# Tuning a helical minibinder against a YecA family protein

The target was a YecA family protein from Aeromonadales, possibly a single domain of it: MNDNARLNFDAFTTLLEQHNMVVTAAEVHGVICGLICGGMARDDARWQQHFNELLNDGFGLPAELKKAVNLLFNRVYEDLIEQSRFELLLPADEEPLDDRLDAMMEWAGAFLAGFGVVQQELNKASPELQEMIQDISSITQVSGEFEQEDEESEAAFVVLYEHLKLGATLAFEEFGKGRPTPARPTLH

The starting design was a 64-residue minibinder: SIAEELIEIEKELEKAKDKASFRKLHRRAFRIFMELRNNDNDEDDKELMKIVFEILQEILEKMQ

Every structure and binding outcome described here came from computational prediction, and none was measured in the laboratory.

The site was a largely helical surface. Its nonpolar middle included the target's Ile139, Ala156, Val159 and Leu160, with His163 and Leu166 alongside. The acidic Glu128, Glu131 and Asp135 lined one border, Glu152 and Glu162 another, and Val142 and Phe146 lay in a loop at one end.

The binder's second helix laid Phe30 and Phe33 across the middle and paired Arg23, Arg27 and Arg31 with the first acidic border. Its third helix added Phe53, Leu56, Leu60 and Met63. Throughout, residues numbered up to 64 belong to the binder and those above 100 to the target. Each step mutated the current lead, the best design so far, and was compared with it.

## 1. Ala20 to Asn, Lys24 to Arg

Predicted binding was weaker with these two mutations in the second helix. Neither original residue had steady contact with the target. Asn20 only grazed Glu128 and Arg24 found no partner, so the contacts did not explain the decline. The starting design remained the current lead.

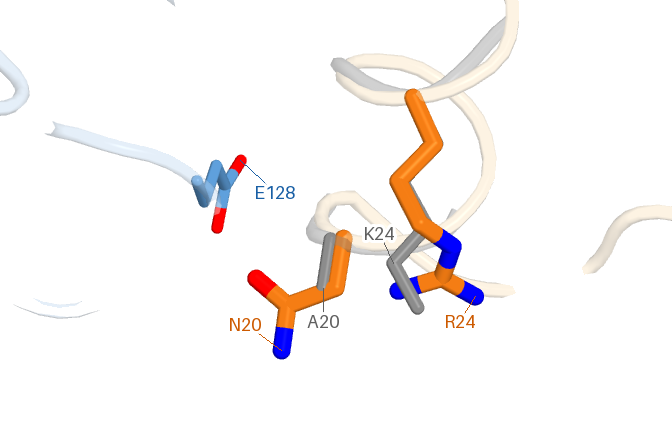
Ala20 to Asn and Lys24 to Arg near the target's Glu128, with old side chains gray, new ones orange and target residues blue. Only one of the repeated predictions is pictured each time, with dashes for its possible hydrogen bonds; some don't hold up in repeat predictions, and the text doesn't count them.

## 2. His26 to Leu, Phe30 to Thr

Computed binding fell sharply, and the pair was dropped. His26 had hydrogen-bonded to the target's His163 and touched Leu166, while Phe30 had spanned Asp135, Ile139, Val159, Leu160 and His163. The variant could not be placed reliably on the target, and either mutation might have been responsible.

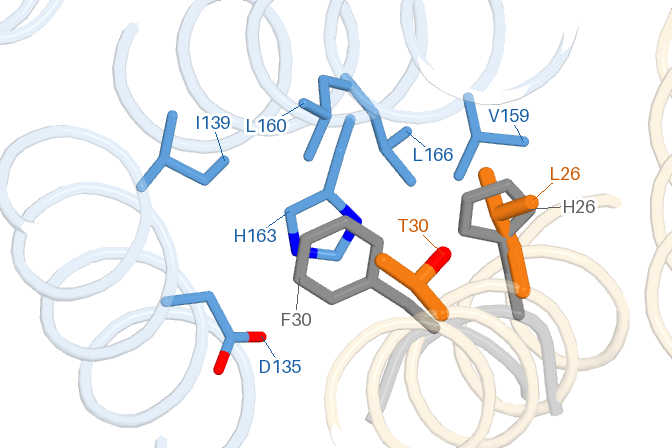
His26 to Leu and Phe30 to Thr, with the target's Ile139, Val159, His163 and Leu166.

## 3. Phe53 to Leu, Leu56 to Tyr

This exchange in the third helix gave a better predicted binder, which became the current lead. Leu53 kept Glu152 and Ala155 from the phenylalanine's wider footprint. Tyr56 covered Val159 as leucine had, but added hydrogen bonds to His163 and the nearby target backbone, while His26 lost its bond to His163. Tyrosine plausibly suited a spot where nonpolar surface adjoined polar partners, though the two mutations were not separated.

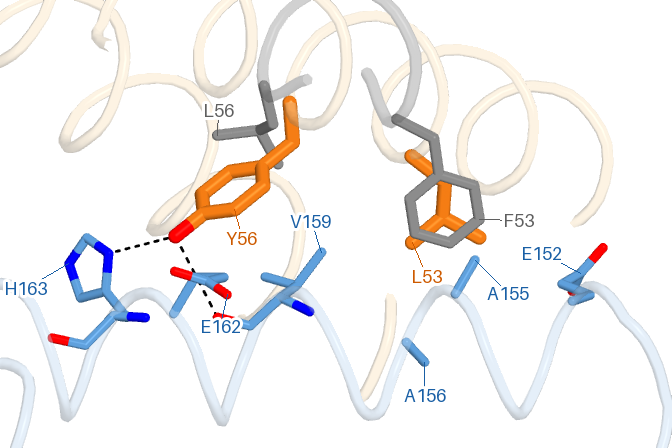
Phe53 to Leu and Leu56 to Tyr, with the target's Glu152, Ala155, Val159 and His163.

## 4. Phe30 to Tyr, Arg37 to Glu

These mutations were predicted to diminish binding greatly and were discarded. Tyr30 missed Ile139, Glu37 lost the arginine's faint contact with the target loop, and Arg23 gave up its salt bridge to Glu128. A hydroxyl in the nonpolar middle or a carboxylate near an acidic surface could each have been costly.

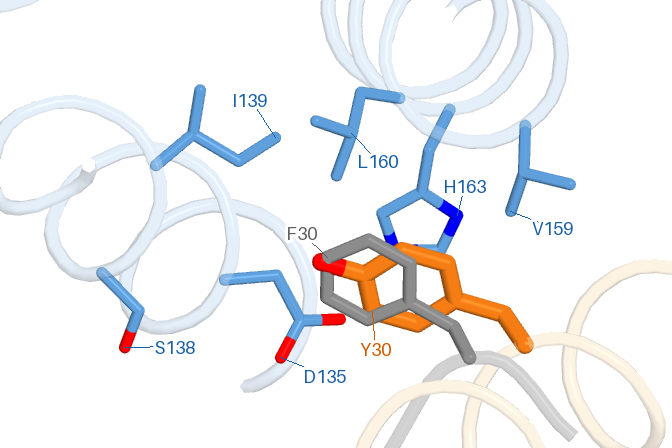
Phe30 to Tyr, with the target's Asp135, Ile139, Val159 and His163.

## 5. Met49 to Arg, Gln57 to Trp

The result was a much poorer predicted binder and was not kept. In place of two glancing third-helix contacts, Arg49 formed a salt bridge with Glu152 and Trp57 rested against Val158. These apparently favorable additions left the loss unexplained.

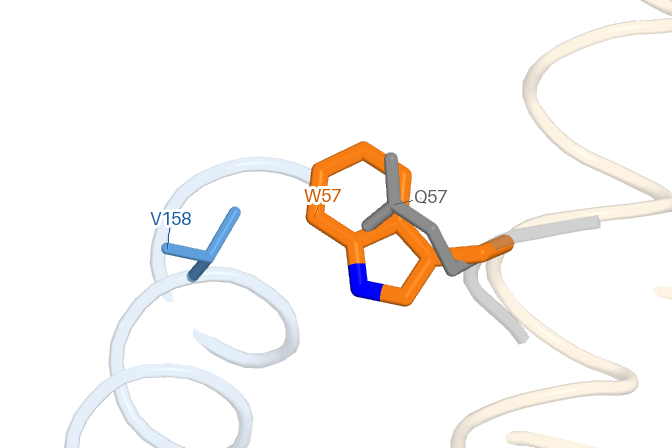
Gln57 to Trp beside the target's Val158.

## 6. Arg37 to Leu

Computed binding went up, and Leu37 joined the current lead. The arginine had only brushed Leu101, Val142, Gly144 and Phe146, whereas leucine settled against Val142. Phe30 also regained a contact with Leu160 lost in step 3. This mostly nonpolar patch probably preferred a hydrocarbon side chain to an unpaired charge.

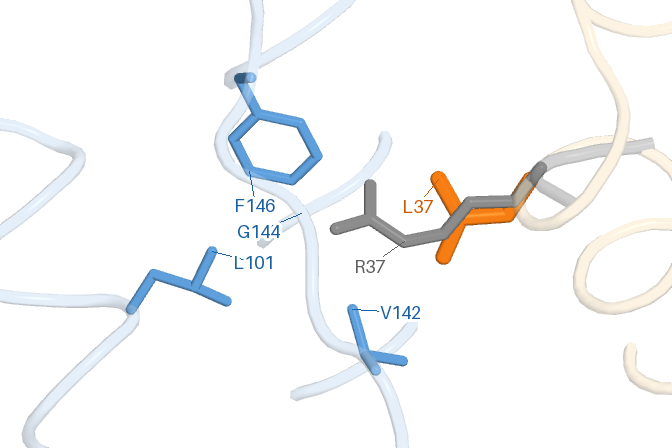
Arg37 to Leu among the target's Leu101, Val142, Gly144 and Phe146.

## 7. Arg27 to Met, Gln57 to Lys

Predicted binding was essentially unchanged, so the current lead stood. Met27 gave up salt bridges to Glu128 and Glu131 but lay against Glu131 and Met132, and Lys57 lost the glutamine's slight touch on Val158. The two bridges appeared dispensable, perhaps because exposed charges are already well satisfied by water.

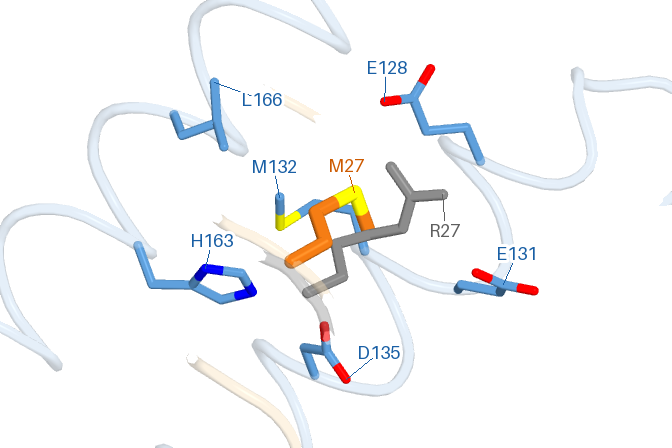
Arg27 to Met, with the target's Glu128, Glu131 and Met132.

## 8. Phe30 to Asn

This single mutation made predicted binding far weaker and was rejected. The ring's broad contact across the middle of the site gave way to a complex with no dependable arrangement. A small polar amide was presumably a poor partner for Ile139, Val159 and Leu160.

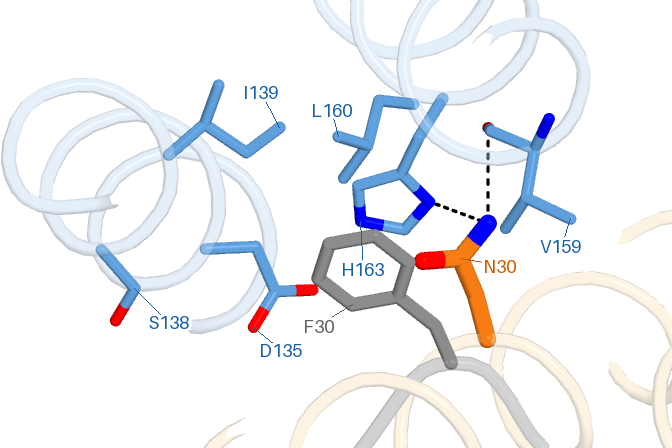
Phe30 to Asn, with the target's Ile139, Val159, Leu160 and His163.

## 9. Asp44 to Glu

Computed binding held about level, and Asp44 stayed. Neither side chain at this third-helix position engaged the target steadily, and the charge was conserved, so little effect was to be expected.

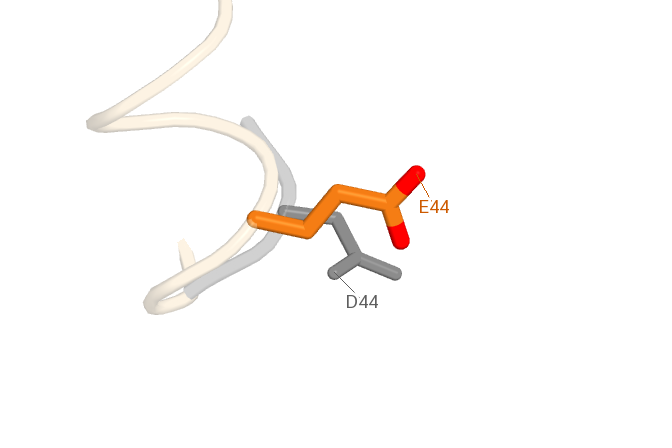
Asp44 to Glu, with no target residue near enough to be drawn.

## 10. His26 to Gln, Arg27 to Met

Together these were predicted to boost binding, and both entered the current lead. Gln26 leaned on Leu166, which histidine had by then only skimmed. Met27 traded the arginine's salt bridges for close contact with Glu128, Glu131, Met132 and His163, probably helped by its flexible, nonpolar chain. Since Met27 had brought no gain alongside Lys57, the benefit may have depended on Gln26 or on the combination.

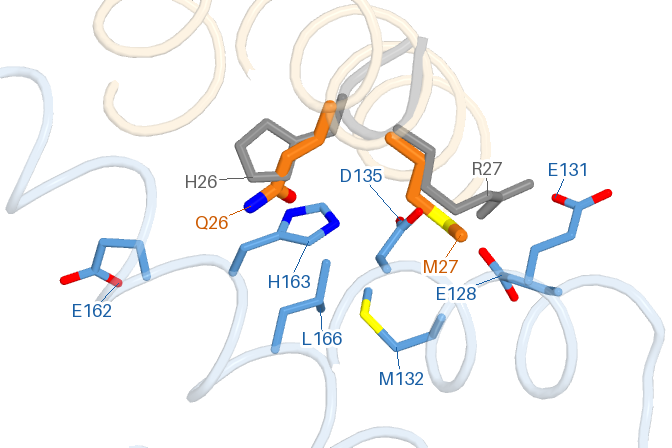
His26 to Gln and Arg27 to Met, with the target's Glu128, Glu131, Met132, His163 and Leu166.

## 11. Phe33 to Met, Tyr56 to Ile

Predicted binding was much weaker, and both rings were retained. Met33 reached Val159 and Leu160 but no longer Ala156. Ile56 still met Val159 but could not hydrogen-bond to His163, and Leu37 slipped off Val142. Nonpolar character alone was apparently insufficient at one or both positions.

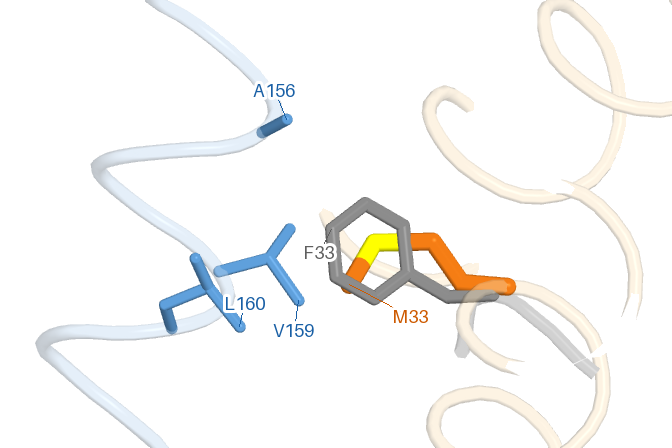
Phe33 to Met, with the target's Ala156, Val159 and Leu160.

## 12. Met27 to Gln, Phe33 to Gln

Computed binding dropped steeply, leaving the current lead in place. The glutamines made new hydrogen bonds, from position 27 to Asp135 and from position 33 to the Ala156 backbone, but lost contacts that included Met132 and Leu160. Bonds that merely replace those to water probably could not repay the uncovered nonpolar surface.

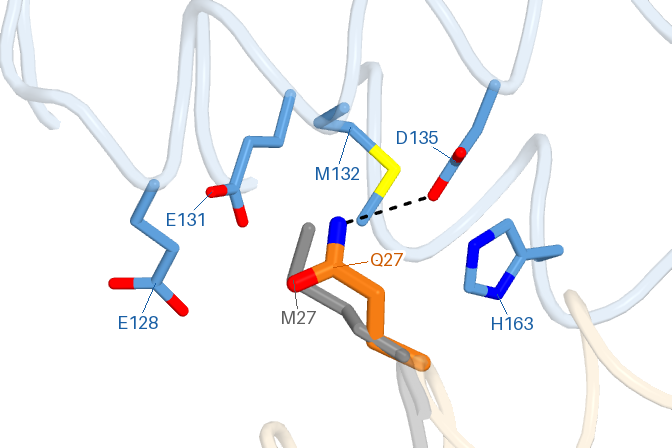
Met27 to Gln, with the target's Glu131, Met132, Asp135 and His163.

## 13. Tyr56 to Arg

The variant was a far poorer predicted binder and was set aside. Arg56 stayed against Val159 but lost the hydrogen bond to His163, and it formed no salt bridge with nearby Glu162. This lone mutation showed that the position mattered, probably through tyrosine's rigid ring and the placement of its hydroxyl.

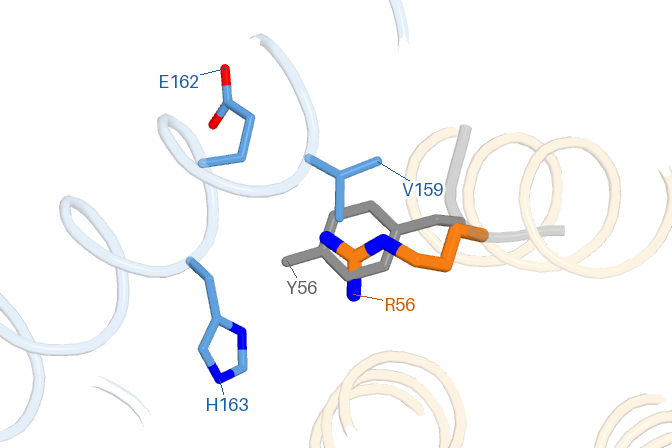
Tyr56 to Arg, with the target's Val159, Glu162 and His163.

## 14. Phe30 to Gly, Phe33 to Tyr

Predicted binding was about the same, and the current lead was kept. Gly30 made only faint contact with Val159 and His163, while Tyr33 preserved the phenylalanine's contacts. The binder's Met34 now reached Asp135 and Ile139, former partners of Phe30. That rearrangement may have compensated, suggesting that a neighbor could cover part of this surface when given room.

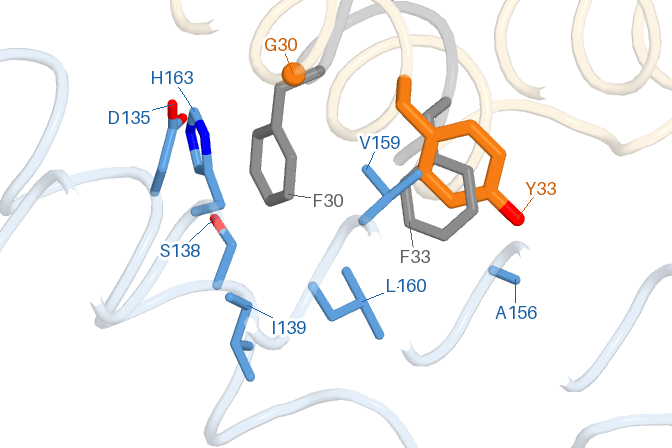
Phe30 to Gly and Phe33 to Tyr, with the target's Asp135, Ile139, Ala156, Val159 and Leu160.

## 15. Arg23 to Gln, Phe30 to Trp

Computed binding went down, and neither mutation was adopted. Trp30 kept all of the phenylalanine's partners and added a hydrogen bond to Asp135. However, Gln23 lost the Glu128 salt bridge and the Leu170 contact, and Tyr56 lost its bond to His163. The missing charge, the larger ring or both could have been the cause.

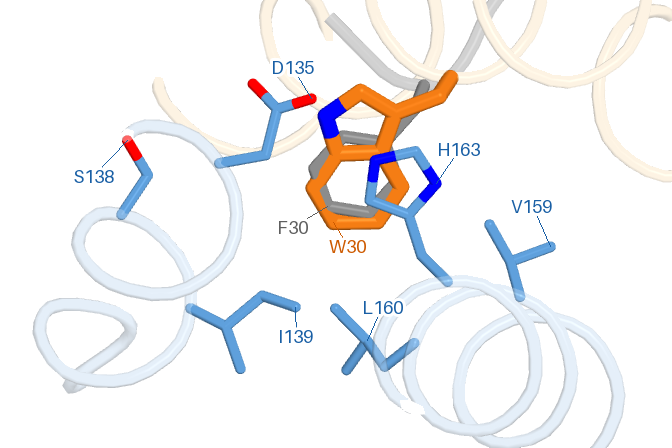
Phe30 to Trp, with the target's Asp135, Ile139, Leu160 and His163.

## 16. Phe30 to Lys, Arg31 to Tyr

This pair was predicted to diminish binding severely and went no further. The binder shifted on the target, with Lys30 holding only His163, to which it hydrogen-bonded. Tyr31 had no lasting contact where arginine had bridged Glu131 and Asp135. In effect, a positive charge had moved from the acidic border to the nonpolar middle, probably a poor trade.

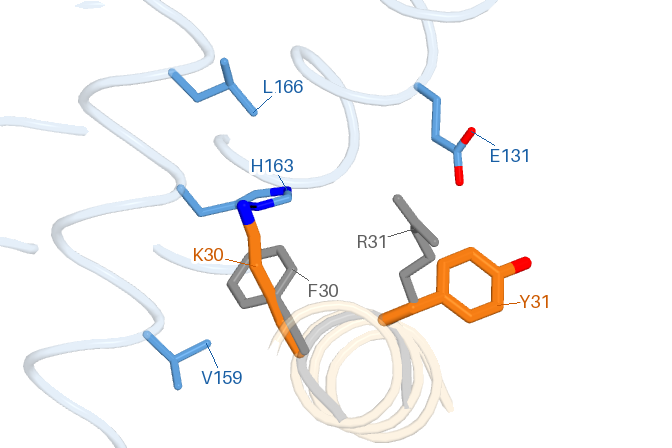
Phe30 to Lys and Arg31 to Tyr, with the old binder laid onto the new pose beside the target's Glu131, Val159, His163 and Leu166.

## 17. Phe30 to Val, Leu53 to His

Predicted binding was far weaker, so the current lead again stood. Val30 reached only Val159 and His163, and His53 kept only Ala155. Met34 moved onto Ile139, much as in step 14, but here Phe33 lost Leu160 and Tyr56 lost its hydrogen bond. The cost could not be assigned to either mutation alone.

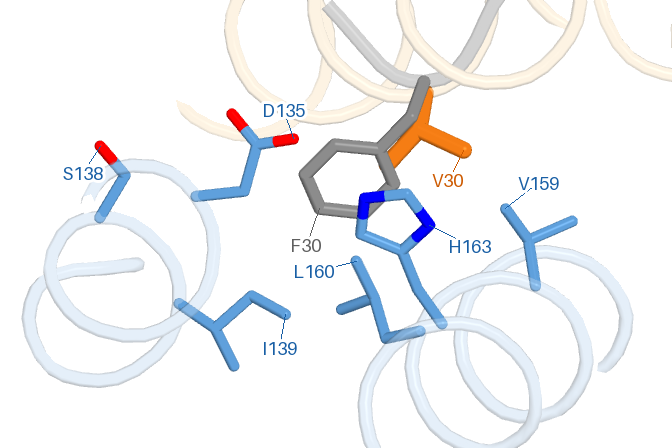
Phe30 to Val, with the target's Ile139, Val159, Leu160 and His163.

## 18. Phe30 to Arg, Tyr56 to Val

Computed binding declined greatly, and the variant was discarded. Both new side chains rested only on Val159, the hydrogen bond to His163 disappeared, and the binder changed position. Removing both rings probably left too little to hold it over the middle of the site.

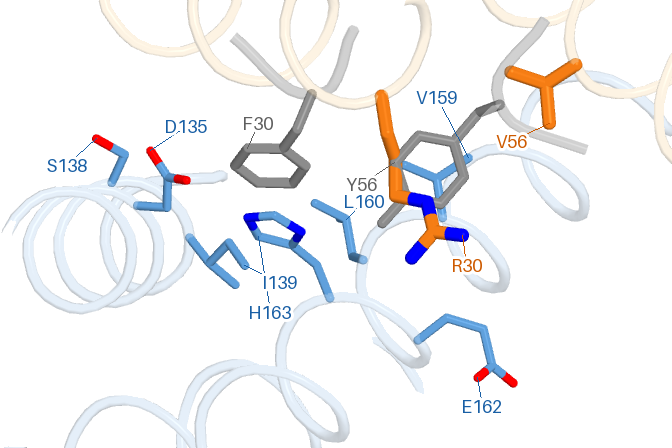
Phe30 to Arg and Tyr56 to Val, with the target's Asp135, Val159, Glu162 and His163.

## What the target wanted from a binder

The best design overall emerged from step 10, carrying Gln26, Met27, Leu37, Leu53 and Tyr56. It was a far better predicted binder than the start, with a confidently modelled interface: SIAEELIEIEKELEKAKDKASFRKLQMRAFRIFMELLNNDNDEDDKELMKIVLEIYQEILEKMQ

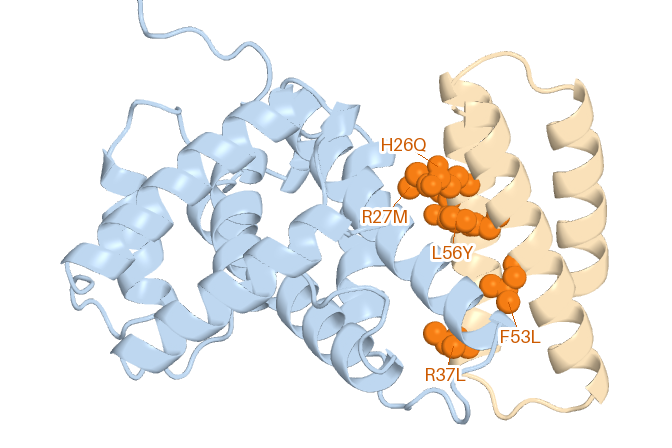
The final complex, with the target pale blue, the binder pale orange and side chains that differ from the start as orange spheres.

The predictions favored an aromatic center: phenylalanine at binder position 30 over Ile139, Val159 and Leu160, an aromatic ring at 33 over Ala156, and tyrosine at 56 to cover Val159 while hydrogen-bonding to His163. Around it they favored leucine at 37 against Val142 and, with support only from paired mutations, Gln26, Met27 and Leu53. Arg23 and Arg31 supplied salt bridges to the acidic border, and designs that replaced either fared worse, though neither was tested alone.

The predictions argued against small polar or charged residues at 30, a nonaromatic residue at 33, and replacing Tyr56. Only glycine, paired with Tyr33, matched Phe30, and it brought no gain. Extra hydrogen bonds or salt bridges did not by themselves ensure stronger predicted binding, particularly when they came at the expense of nonpolar contact.